# Side-chain replacements in a minibinder against a terminase small subunit

The target was the terminase small subunit from unclassified Caldilineaceae.

Target sequence: MTETASPKPWEQQPDEPPEWYDRFHIYLNLGPSRSLTAAYRAWADSKGNPSKTASNRYNKWNWVERALAYDQATREEKAAFEAAREAEARERRLRRLEKIIEDSAAALDTADLKNLSPQEARALLPSLRLLFSSAVELQRRELQSAPASGHVPAASGWPELDPEIEKILDMYADEEIADSE

Starting binder sequence: MSQEIKDAFNDFFHMLDYKGLDKDPEIRKKVKELKRYIKKGDAKKTAETAAEIIKLLKEKGADSKVIQLFEVNLYPQMKKNPEMARVLEENQ

Structure prediction before any mutation:
């Protein structure tokens, strides 16, 4: 038996009647715009004002303080989940950028070895060089941003990024080899 | 004014009654005025009178934790009304 730990404010308190604990949860689930009057209308199926008994229990059992503690804990938990999700998304972006950098560098090396016709070289080399340099710059900016900060510059986009390069990067982004595994 | 704001004031009155704070004649008079302004829908005088009640409670030595509970429970709902928000900002 582990009754040495005090219950959380939003959990049933010592000697709190079960019926009033259930009504507290109706109040709690209304969200931050909650009121005793709104909760009373929900559980009493009434359009009237709360009874004297309801208002006394609301105050005796500290419904306001308990709800505020719940809201704070919920905000902290949500912020932690969002931070974790952003960190995972950042890791995926870094892996994709590394692959783009490696593949574009390899393609440039092949072209430097004279395996392309002049027509092929004219069509491909400027785009490959721009793709490589853009991916390196995106990787550099990603590595300099704070992980799990929730402020991701990539979410706002690159205001100066060439639209043609965005199309190429989007094409590579659709290759989710790591996700298929 | 919205039903949510009216409900917040109703909760405020329940808290005053439970703690016996509206038995003070000065507070009781202001509570009567506040209820009248709420019924009339006078957002400005409602907010002014509510702030006056909180000020009177502080002057009369009410527990600072109790005052904080009144402010936390009531003021965020009042700030949803632009006219009341303006009054609260002016009474800082």
């Amino acid at each position: 038996m582990t009754e040495t730990a005090s219950p959380k404010p939003w959990e049933q308190q010592p000697d709190e009647p079960p019926e009033w604990y259930d009504r507290f949860h109706i109040y709690l689930n209304l969200g931050p715009s909650r009121s005793l009057t709104a909760a009373y209308r929900a559980w009493a199926d009434s359009k009237g004002n709360p009874s004297k008994t309801a208002s006394n229990r609301y105050n005796k059992w500290n419904w306001v303080e308990r709800a505020l503690a719940y809201d704070q804990a919920t905000r902290e938990e949500k912020a932690a989940f969002e931070a974790a999700r952003e960190a995972e998304a950042r890791e995926r972006r870094l892996r994709r950028l590394e692959k783009i950098i490696e593949d574009s560098a390899a393609a440039l090396d092949t072209a430097d070895l004279k395996n392309l016709s002049p027509q092929e070289a004219r069509a491909l080399l400027p785009s490959l060089r721009l793709l490589f340099s853009s991916a390196v710059e995106l990787q550099r900016r990603e590595l300099q941003s704070a992980p799990a900060s929730g402020h991701v510059p990539a979410a706002s986009g690159w205001p100066e990024l060439d639209p043609e390069i965005e199309k190429i990067l989007d094409m590579y982004a659709d290759e989710e080899i790591a996700d298929s595994e | 004014m919205s039903q949510e704001i009216k409900d917040a004031f109703n909760d405020f009155f329940h808290m005053l009654d439970y703690k016996g704070l509206d038995k003070d004649p000065e507070i009781r008079k202001k509570v009567k005025e506040l209820k009248r302004y709420i019924k009339k829908g006078d957002a400005k005088k409602t907010a002014e009178t509510a702030a006056e009640i909180i000020k009177l409670l502080k002057e009369k030595g009410a527990d600072s934790k109790v005052i904080q509970l009144f402010e936390v429970n009531l003021y965020p709902q009042m700030k949803k009304n632009p006219e009341m928000a303006r009054v609260l900002e002016e009474n800082q």

All structures and outcomes described here were computed by a predictive model rather than measured, and real binding may differ.

## D11K

In the starting design, which served as the first reference for comparison, Asp11 of helix 1 lay against target Ser35, Leu36 and Tyr58, hydrogen bonding to Tyr58 and the Leu36 backbone. In mutant D11K, predicted target binding was greatly diminished. The model could not place the binder reliably. Lysine probably suited the site poorly because it is longer, oppositely charged and unable to accept a hydrogen bond from the backbone.

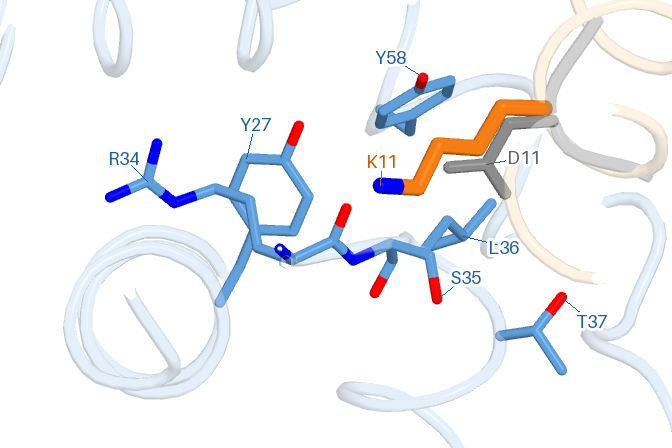
D11K laid onto the reference pose near target Tyr27, Arg34, Ser35, Leu36, Thr37 and Tyr58, with the old side chain gray, the new one orange and target residues blue. In every panel, a dashed line is a polar contact in that particular model; a bond that most other predictions lack is treated as absent in the text.

## M15Q

Binder Met15, in helix 1, only grazed target Tyr58 and Asn59. The binder with M15Q was expected to bind less avidly than the reference. No dependable arrangement of the complex emerged, and the faint contacts of the methionine did not explain the decline.

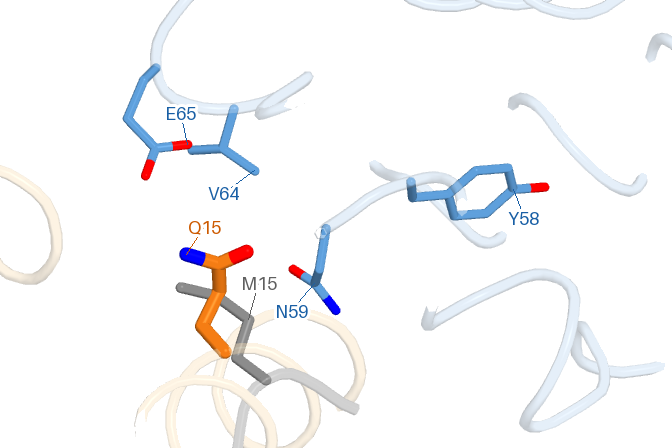
M15Q beside target Tyr58, Asn59, Val64 and Glu65.

## Q77H

Gln77, in binder helix 4, hydrogen bonded to the backbone of target Pro32. Owing to Q77H, the modelled complex strengthened, and this design became the reference. The histidine rested against target Ser33, while a salt bridge between binder Asp17 and target Lys52 dropped away. A compact ring may have fitted this target loop better than a flexible amide.

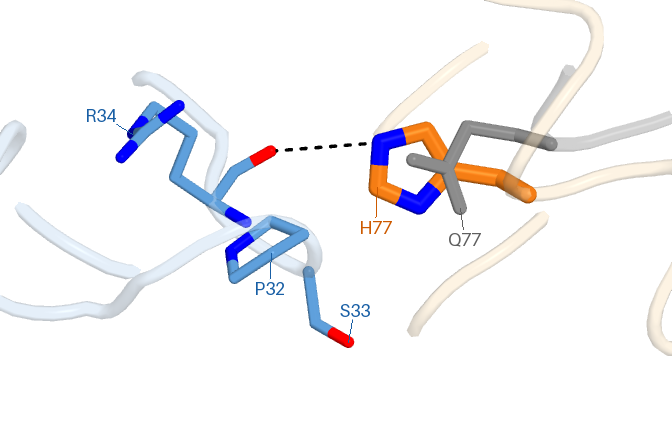
Q77H beside target Pro32, Ser33 and Arg34.

## E4D

Binder Glu4, early in helix 1, touched target Ser33 and hydrogen bonded to it. After E4D, predicted binding deteriorated. The aspartate made no lasting target contact, and binder Asp11 lost its hydrogen bond to target Tyr58. Since the charge was unchanged, the shorter reach was the likely cause.

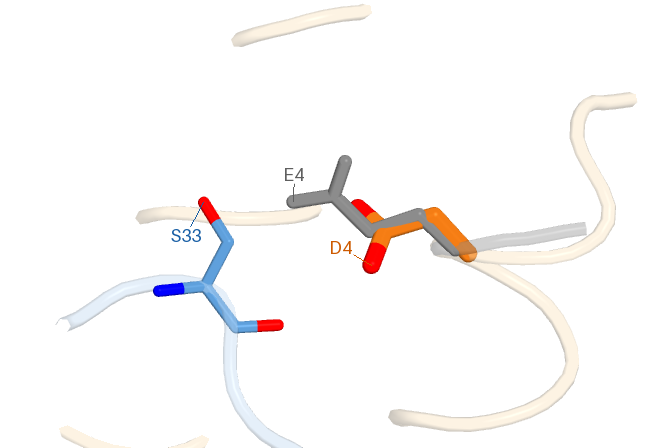
E4D beside target Ser33.

## H14M+M15Q

In binder helix 1, His14 lay against target Ser55 and hydrogen bonded to it, while Met15 now rested on target Tyr58. Engineered into the reference, H14M+M15Q greatly tightened predicted binding, and both replacements were carried forward.

Met14 settled against target Leu36 and Pro50, and Gln15 stayed on target Tyr58, although binder Asp11 lost contact with that tyrosine. Methionine plausibly suited the nonpolar leucine and proline. However, H14M was not examined alone, and M15Q had been unfavorable in a different background, so the gain could be assigned only to the pair.

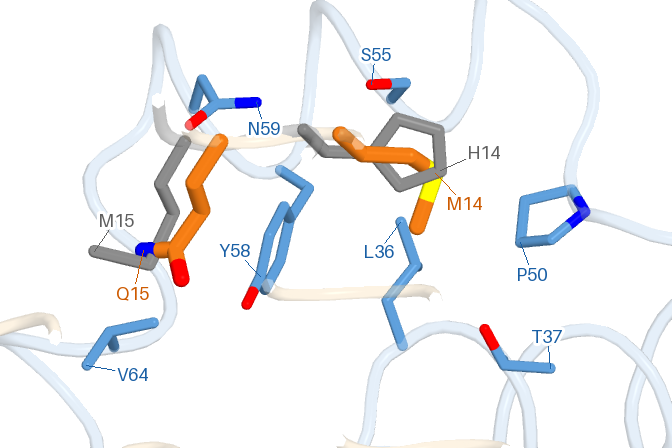
H14M+M15Q among target Leu36, Thr37, Pro50, Ser55, Tyr58, Asn59 and Val64.

## K80R

Binder Lys80, in helix 4, hydrogen bonded to target Ser33. In mutant K80R, computed target binding was roughly preserved, and the reference kept its lysine. The arginine only brushed target Pro32 and Ser33, but hydrogen bonds appeared from binder Glu4 to target Ser33 and from binder Gln15 to target Asn59. These changes may have offset one another.

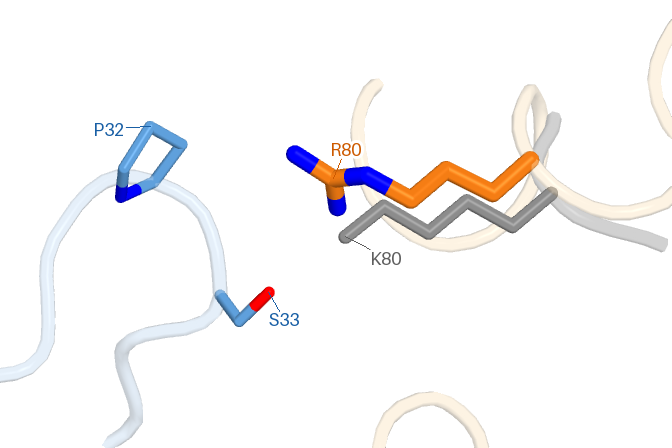
K80R beside target Pro32 and Ser33.

## F70L

Phe70, in binder helix 4, had no persistent contact with the target. The binder with F70L was predicted to bind more avidly than the reference and took its place. The leucine also stayed clear of the target, but binder Asp11 regained its packing and hydrogen bond with target Tyr58. The effect was presumably indirect, perhaps an adjustment in how the binder's helices sat together.

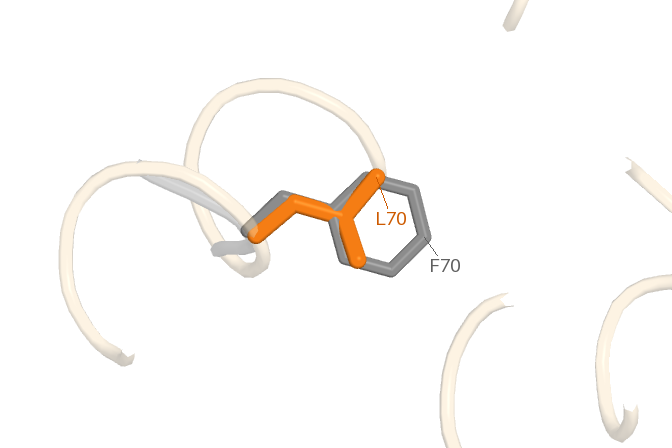
F70L, with the old binder laid onto the new pose and no target residue close enough to draw.

## N73Q

Binder Asn73, in helix 4, hydrogen bonded to target Tyr58 and leaned on target Val64. With N73Q, the modelled complex stayed about as strong as before, and the replacement was not retained. Glutamine kept the same partners in a shifted pose. Binder Gln15 gained a hydrogen bond to target Asn59, while binder Asp11 parted from target Tyr58 and binder Asp17 lost its salt bridge to target Lys52, which had returned in the reference. The shift apparently accommodated the longer amide without net benefit.

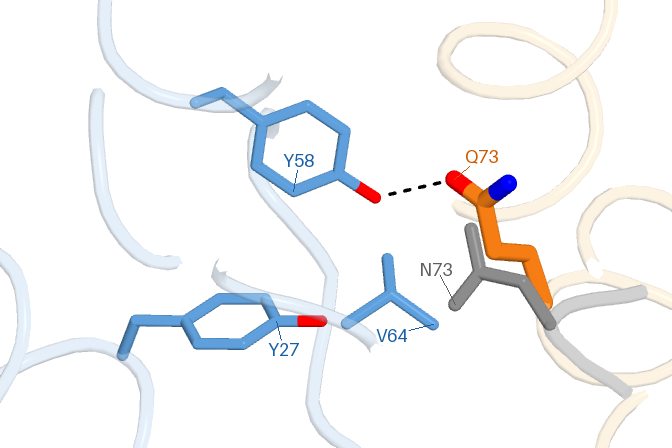
N73Q beside target Tyr27, Tyr58 and Val64.

## D17G+L69I

Asp17 in binder helix 1 paired with target Lys52, and Leu69 in helix 4 lay against target Glu65. After D17G+L69I, predicted binding deteriorated sharply. Gly17 offered no stable contact, and Ile69 met target Val64 instead. Binder Asp11 left target Tyr58, while binder Gln15 bonded to target Asn59. The missing salt bridge, the flexibility of glycine or the branching of isoleucine near the backbone could each have contributed.

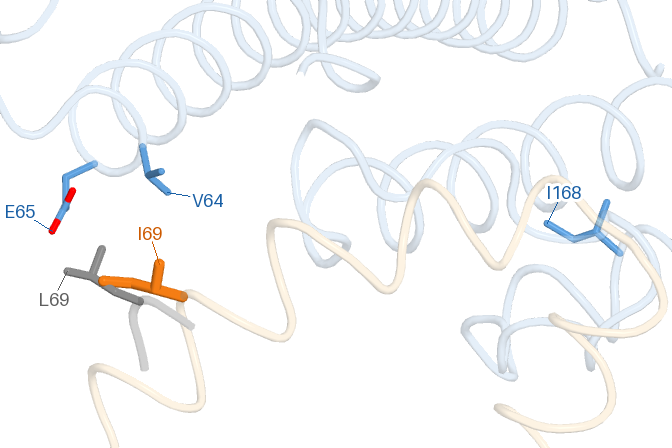
L69I beside target Val64, Glu65 and Ile168.

## D11A

In the reference, binder Asp11 nestled among target Ser35, Leu36 and Tyr58, hydrogen bonding to the Leu36 and Thr37 backbone and the Thr37 and Tyr58 side chains. Introducing D11A greatly loosened predicted binding. The model found no convincing placement for the binder. Target Leu36 and Thr37 begin a helix, where exposed backbone NH groups typically welcome a carboxylate, and a methyl group probably left them without a partner.

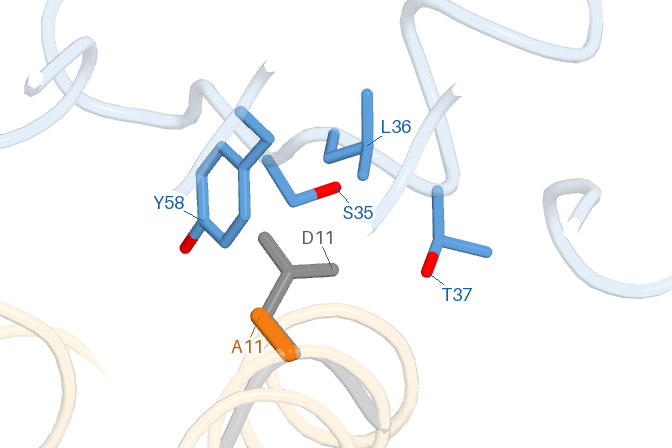
D11A laid onto the reference pose near target Ser35, Leu36, Thr37 and Tyr58.

## E71P+K80A

In binder helix 4, Glu71 made no regular target contact, whereas Lys80 hydrogen bonded to target Ser33. In mutant E71P+K80A, predicted target binding was severely diminished.

Neither new residue engaged the target, and the pose shifted. Binder His77 gained a hydrogen bond to the target Ser33 backbone, but binder Glu4 no longer rested on that serine and binder Asp11 separated from target Tyr58. Proline may have distorted the helix, although its effect could not be separated from the loss of lysine.

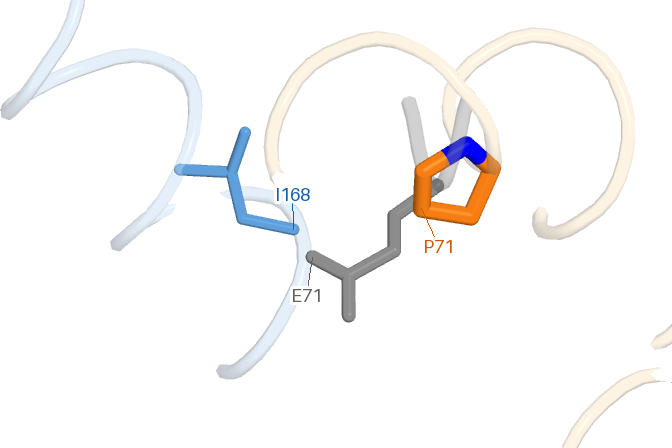
E71P near target Ile168, with the old binder laid onto the new pose.

## D11G+N73D

Binder Asp11 engaged target Ser35, Leu36, Thr37 and Tyr58, and binder Asn73 met target Tyr58 and Val64. The binder with D11G+N73D was expected to bind far less avidly than the reference. Asp73 preserved the contacts of the asparagine, and binder Lys65 reached target Glu65, but Gly11 merely skimmed target Tyr58. The missing carboxylate at position 11 was a likely cause, in keeping with D11A, though a cost from N73D could not be excluded.

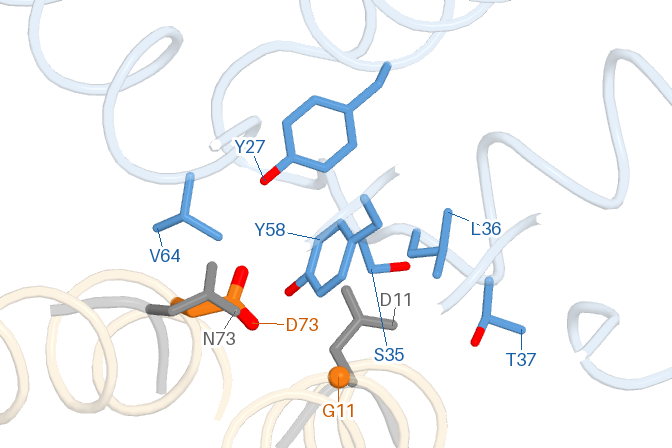
D11G+N73D among target Tyr27, Ser35, Leu36, Thr37, Tyr58 and Val64.

## N10S

Binder Asn10, in helix 1, hydrogen bonded to target Thr37 and Asn49. Owing to N10S, the computed complex weakened. Serine kept those bonds and pressed against Thr37, and binder Gln15 bonded to target Asn59. However, binder Asp11 and Asp17 lost their respective target partners Tyr58 and Lys52. Holding the same bonds with a shorter side chain may have pulled neighboring contacts out of alignment.

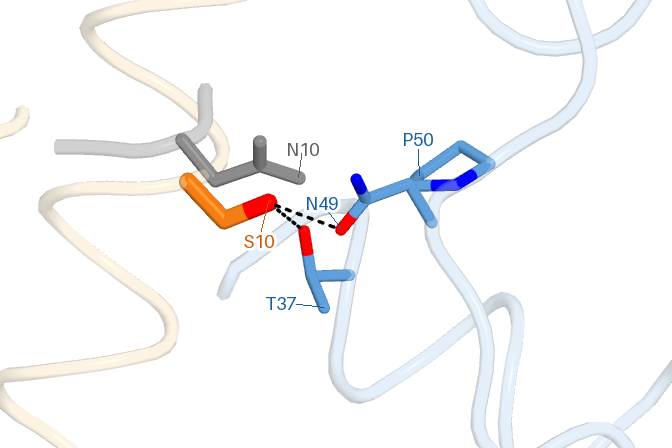
N10S beside target Thr37, Asn49 and Pro50.

## Y18R

Tyr18, in binder helix 1, lay across target Asn56, Asn59 and Lys60. After Y18R, modelled binding deteriorated greatly. Arginine exchanged that packing for a hydrogen bond to Asn56. Binder Gln15 bonded to target Asn59, but binder Asp11 and Met14 withdrew from target Tyr58 and Ser55, respectively. The aromatic ring probably covered this helical surface better, and a positive charge near target Lys60 may have added a penalty.

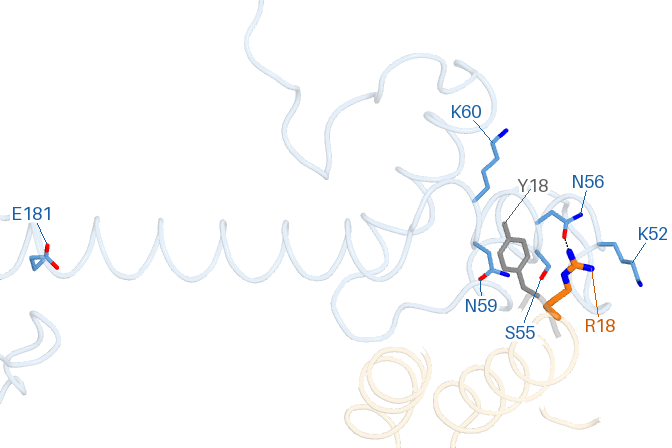
Y18R among target Lys52, Ser55, Asn56, Asn59, Lys60 and Glu181.

## E4P+D11L

Binder Glu4 bonded to target Ser33, and binder Asp11 to target Leu36, Thr37 and Tyr58. Built into the reference, E4P+D11L greatly loosened predicted binding. The binder adopted a different pose, with Pro4 making no sustained contact and Leu11 lying against target Leu131, Ser134 and Ala135. Removing these polar side chains probably cost the binder its original site, although their separate shares were unknown.

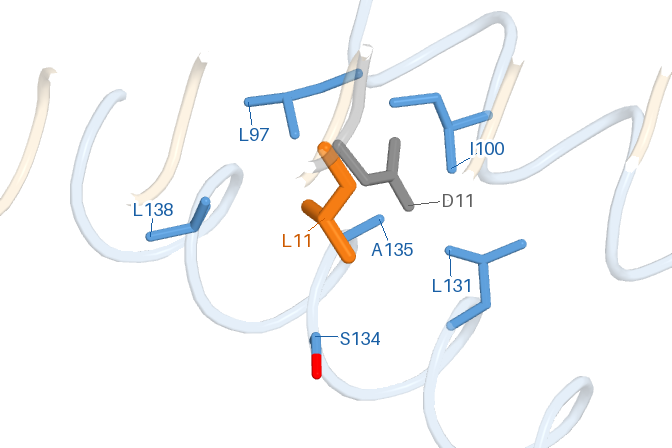
D11L near target Leu97, Ile100, Leu131, Ser134, Ala135 and Leu138, with the old binder laid onto the new pose.

## D7F+Q15S

In binder helix 1, Asp7 touched target Thr37 and formed a salt bridge with target Arg41, while Gln15 rested on target Tyr58. In mutant D7F+Q15S, predicted target binding was diminished.

Phe7 spread over target Thr37, Ala38 and Arg41, and Ser15 hydrogen bonded to target Asn59. Binder Asn10 and Asp11 lost their hydrogen bonds to target Thr37. The new contacts apparently did not repay the lost ones, but neither replacement could be blamed alone.

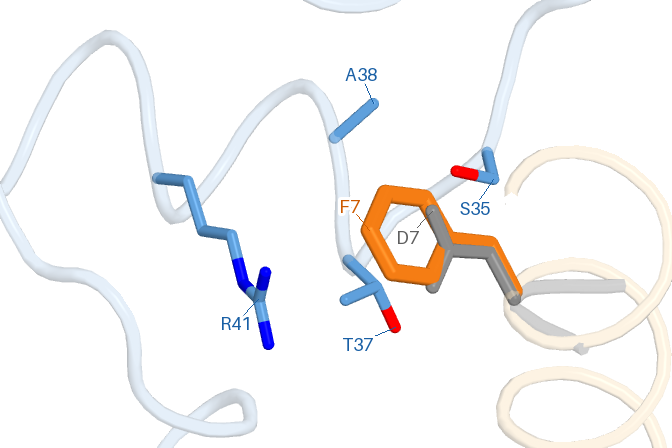
D7F near target Ser35, Thr37, Ala38 and Arg41, with the old binder laid onto the new pose.

## D7E

D7E lengthened binder Asp7, which lay on target Thr37 and paired with target Arg41. This design was expected to bind far less avidly than the reference. Glutamate kept those contacts and added target Ala38, yet binder Asp11 lost target Tyr58 and binder Met14 lost target Ser55. The extra methylene may have displaced helix 1, though the contacts did not fully explain so large a decline.

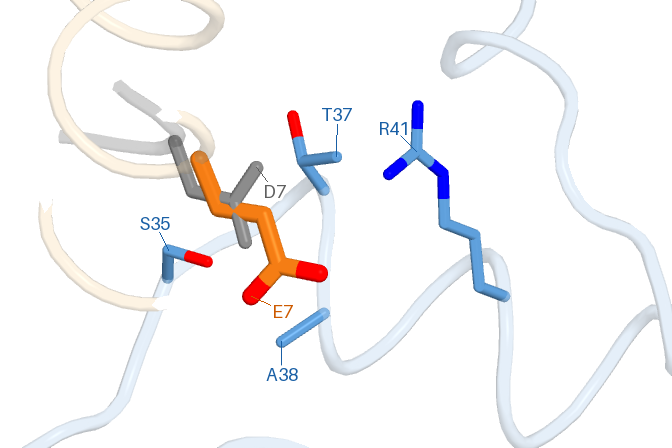
D7E beside target Ser35, Thr37, Ala38 and Arg41.

## H77N

Binder His77 rested on target Ser33 and, in this reference, hydrogen bonded to the backbone of target Arg34. Owing to H77N, the predicted complex weakened. Asparagine still touched Ser33 but bonded to its backbone instead. Binder Glu4 lost its packing on that serine and binder Asp11 left target Tyr58, while binder Gln15 bonded to target Asn59. As with the original glutamine, an amide seemed to fit the loop less well than the ring.

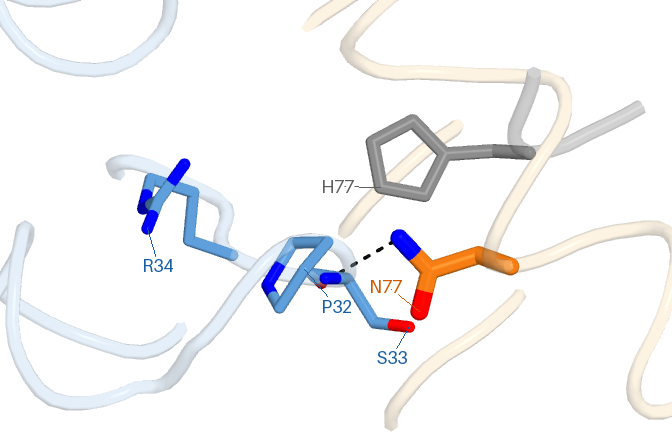
H77N beside target Pro32, Ser33 and Arg34.

## H14M+M15Q+F70L+Q77H

The best design overall was the reference established by F70L, which carried H14M+M15Q+F70L+Q77H. It was predicted to bind far better than the starting design, and its interface was modelled with confidence.

Final sequence: MSQEIKDAFNDFFMQLDYKGLDKDPEIRKKVKELKRYIKKGDAKKTAETAAEIIKLLKEKGADSKVIQLLEVNLYPHMKKNPEMARVLEENQ

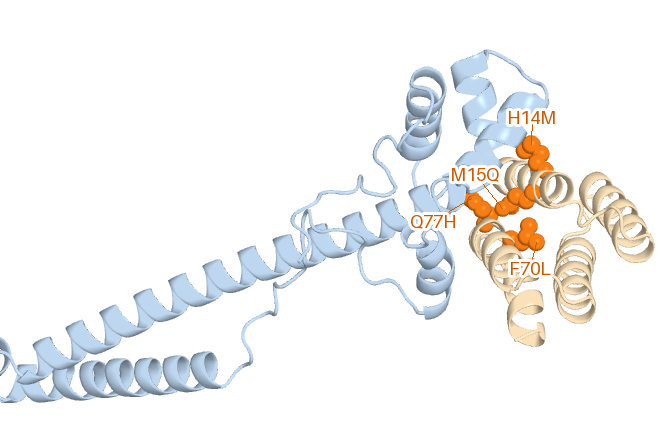
The whole final complex, with the target pale blue, the binder pale orange and the side chains changed by H14M+M15Q+F70L+Q77H as orange spheres.

## What the predictions favored

The predictions favored an interface carried mainly by binder helix 1. Asp11 met the start of the target helix at Leu36 and Thr37, and every design lacking it fared far worse. Its contact with target Tyr58 was often lost in poorer designs, but also in a much improved one, so that contact alone was an unreliable guide. Length mattered even when charge was unchanged: binder Glu4 was preferred for target Ser33, the shorter Asp7 for target Arg41, and Asn10 for target Thr37 and Asn49. Farther along, the model favored binder Met14 against target Leu36 and Pro50, in combination with binder Gln15, and aromatic Tyr18 across target Asn56, Asn59 and Lys60. Binder Asp17 paired with target Lys52, though its separate worth was unresolved.

On binder helix 4, the predictions preferred histidine at 77 against the target loop and leucine at 70 outside the interface. They tolerated either amide at 73, and lysine or arginine at 80. They argued against removing Asp11, resizing the acids at 4 and 7, or exchanging Tyr18 for arginine. Designs that put glycine or proline into these helices also fared poorly, although each carried another replacement as well.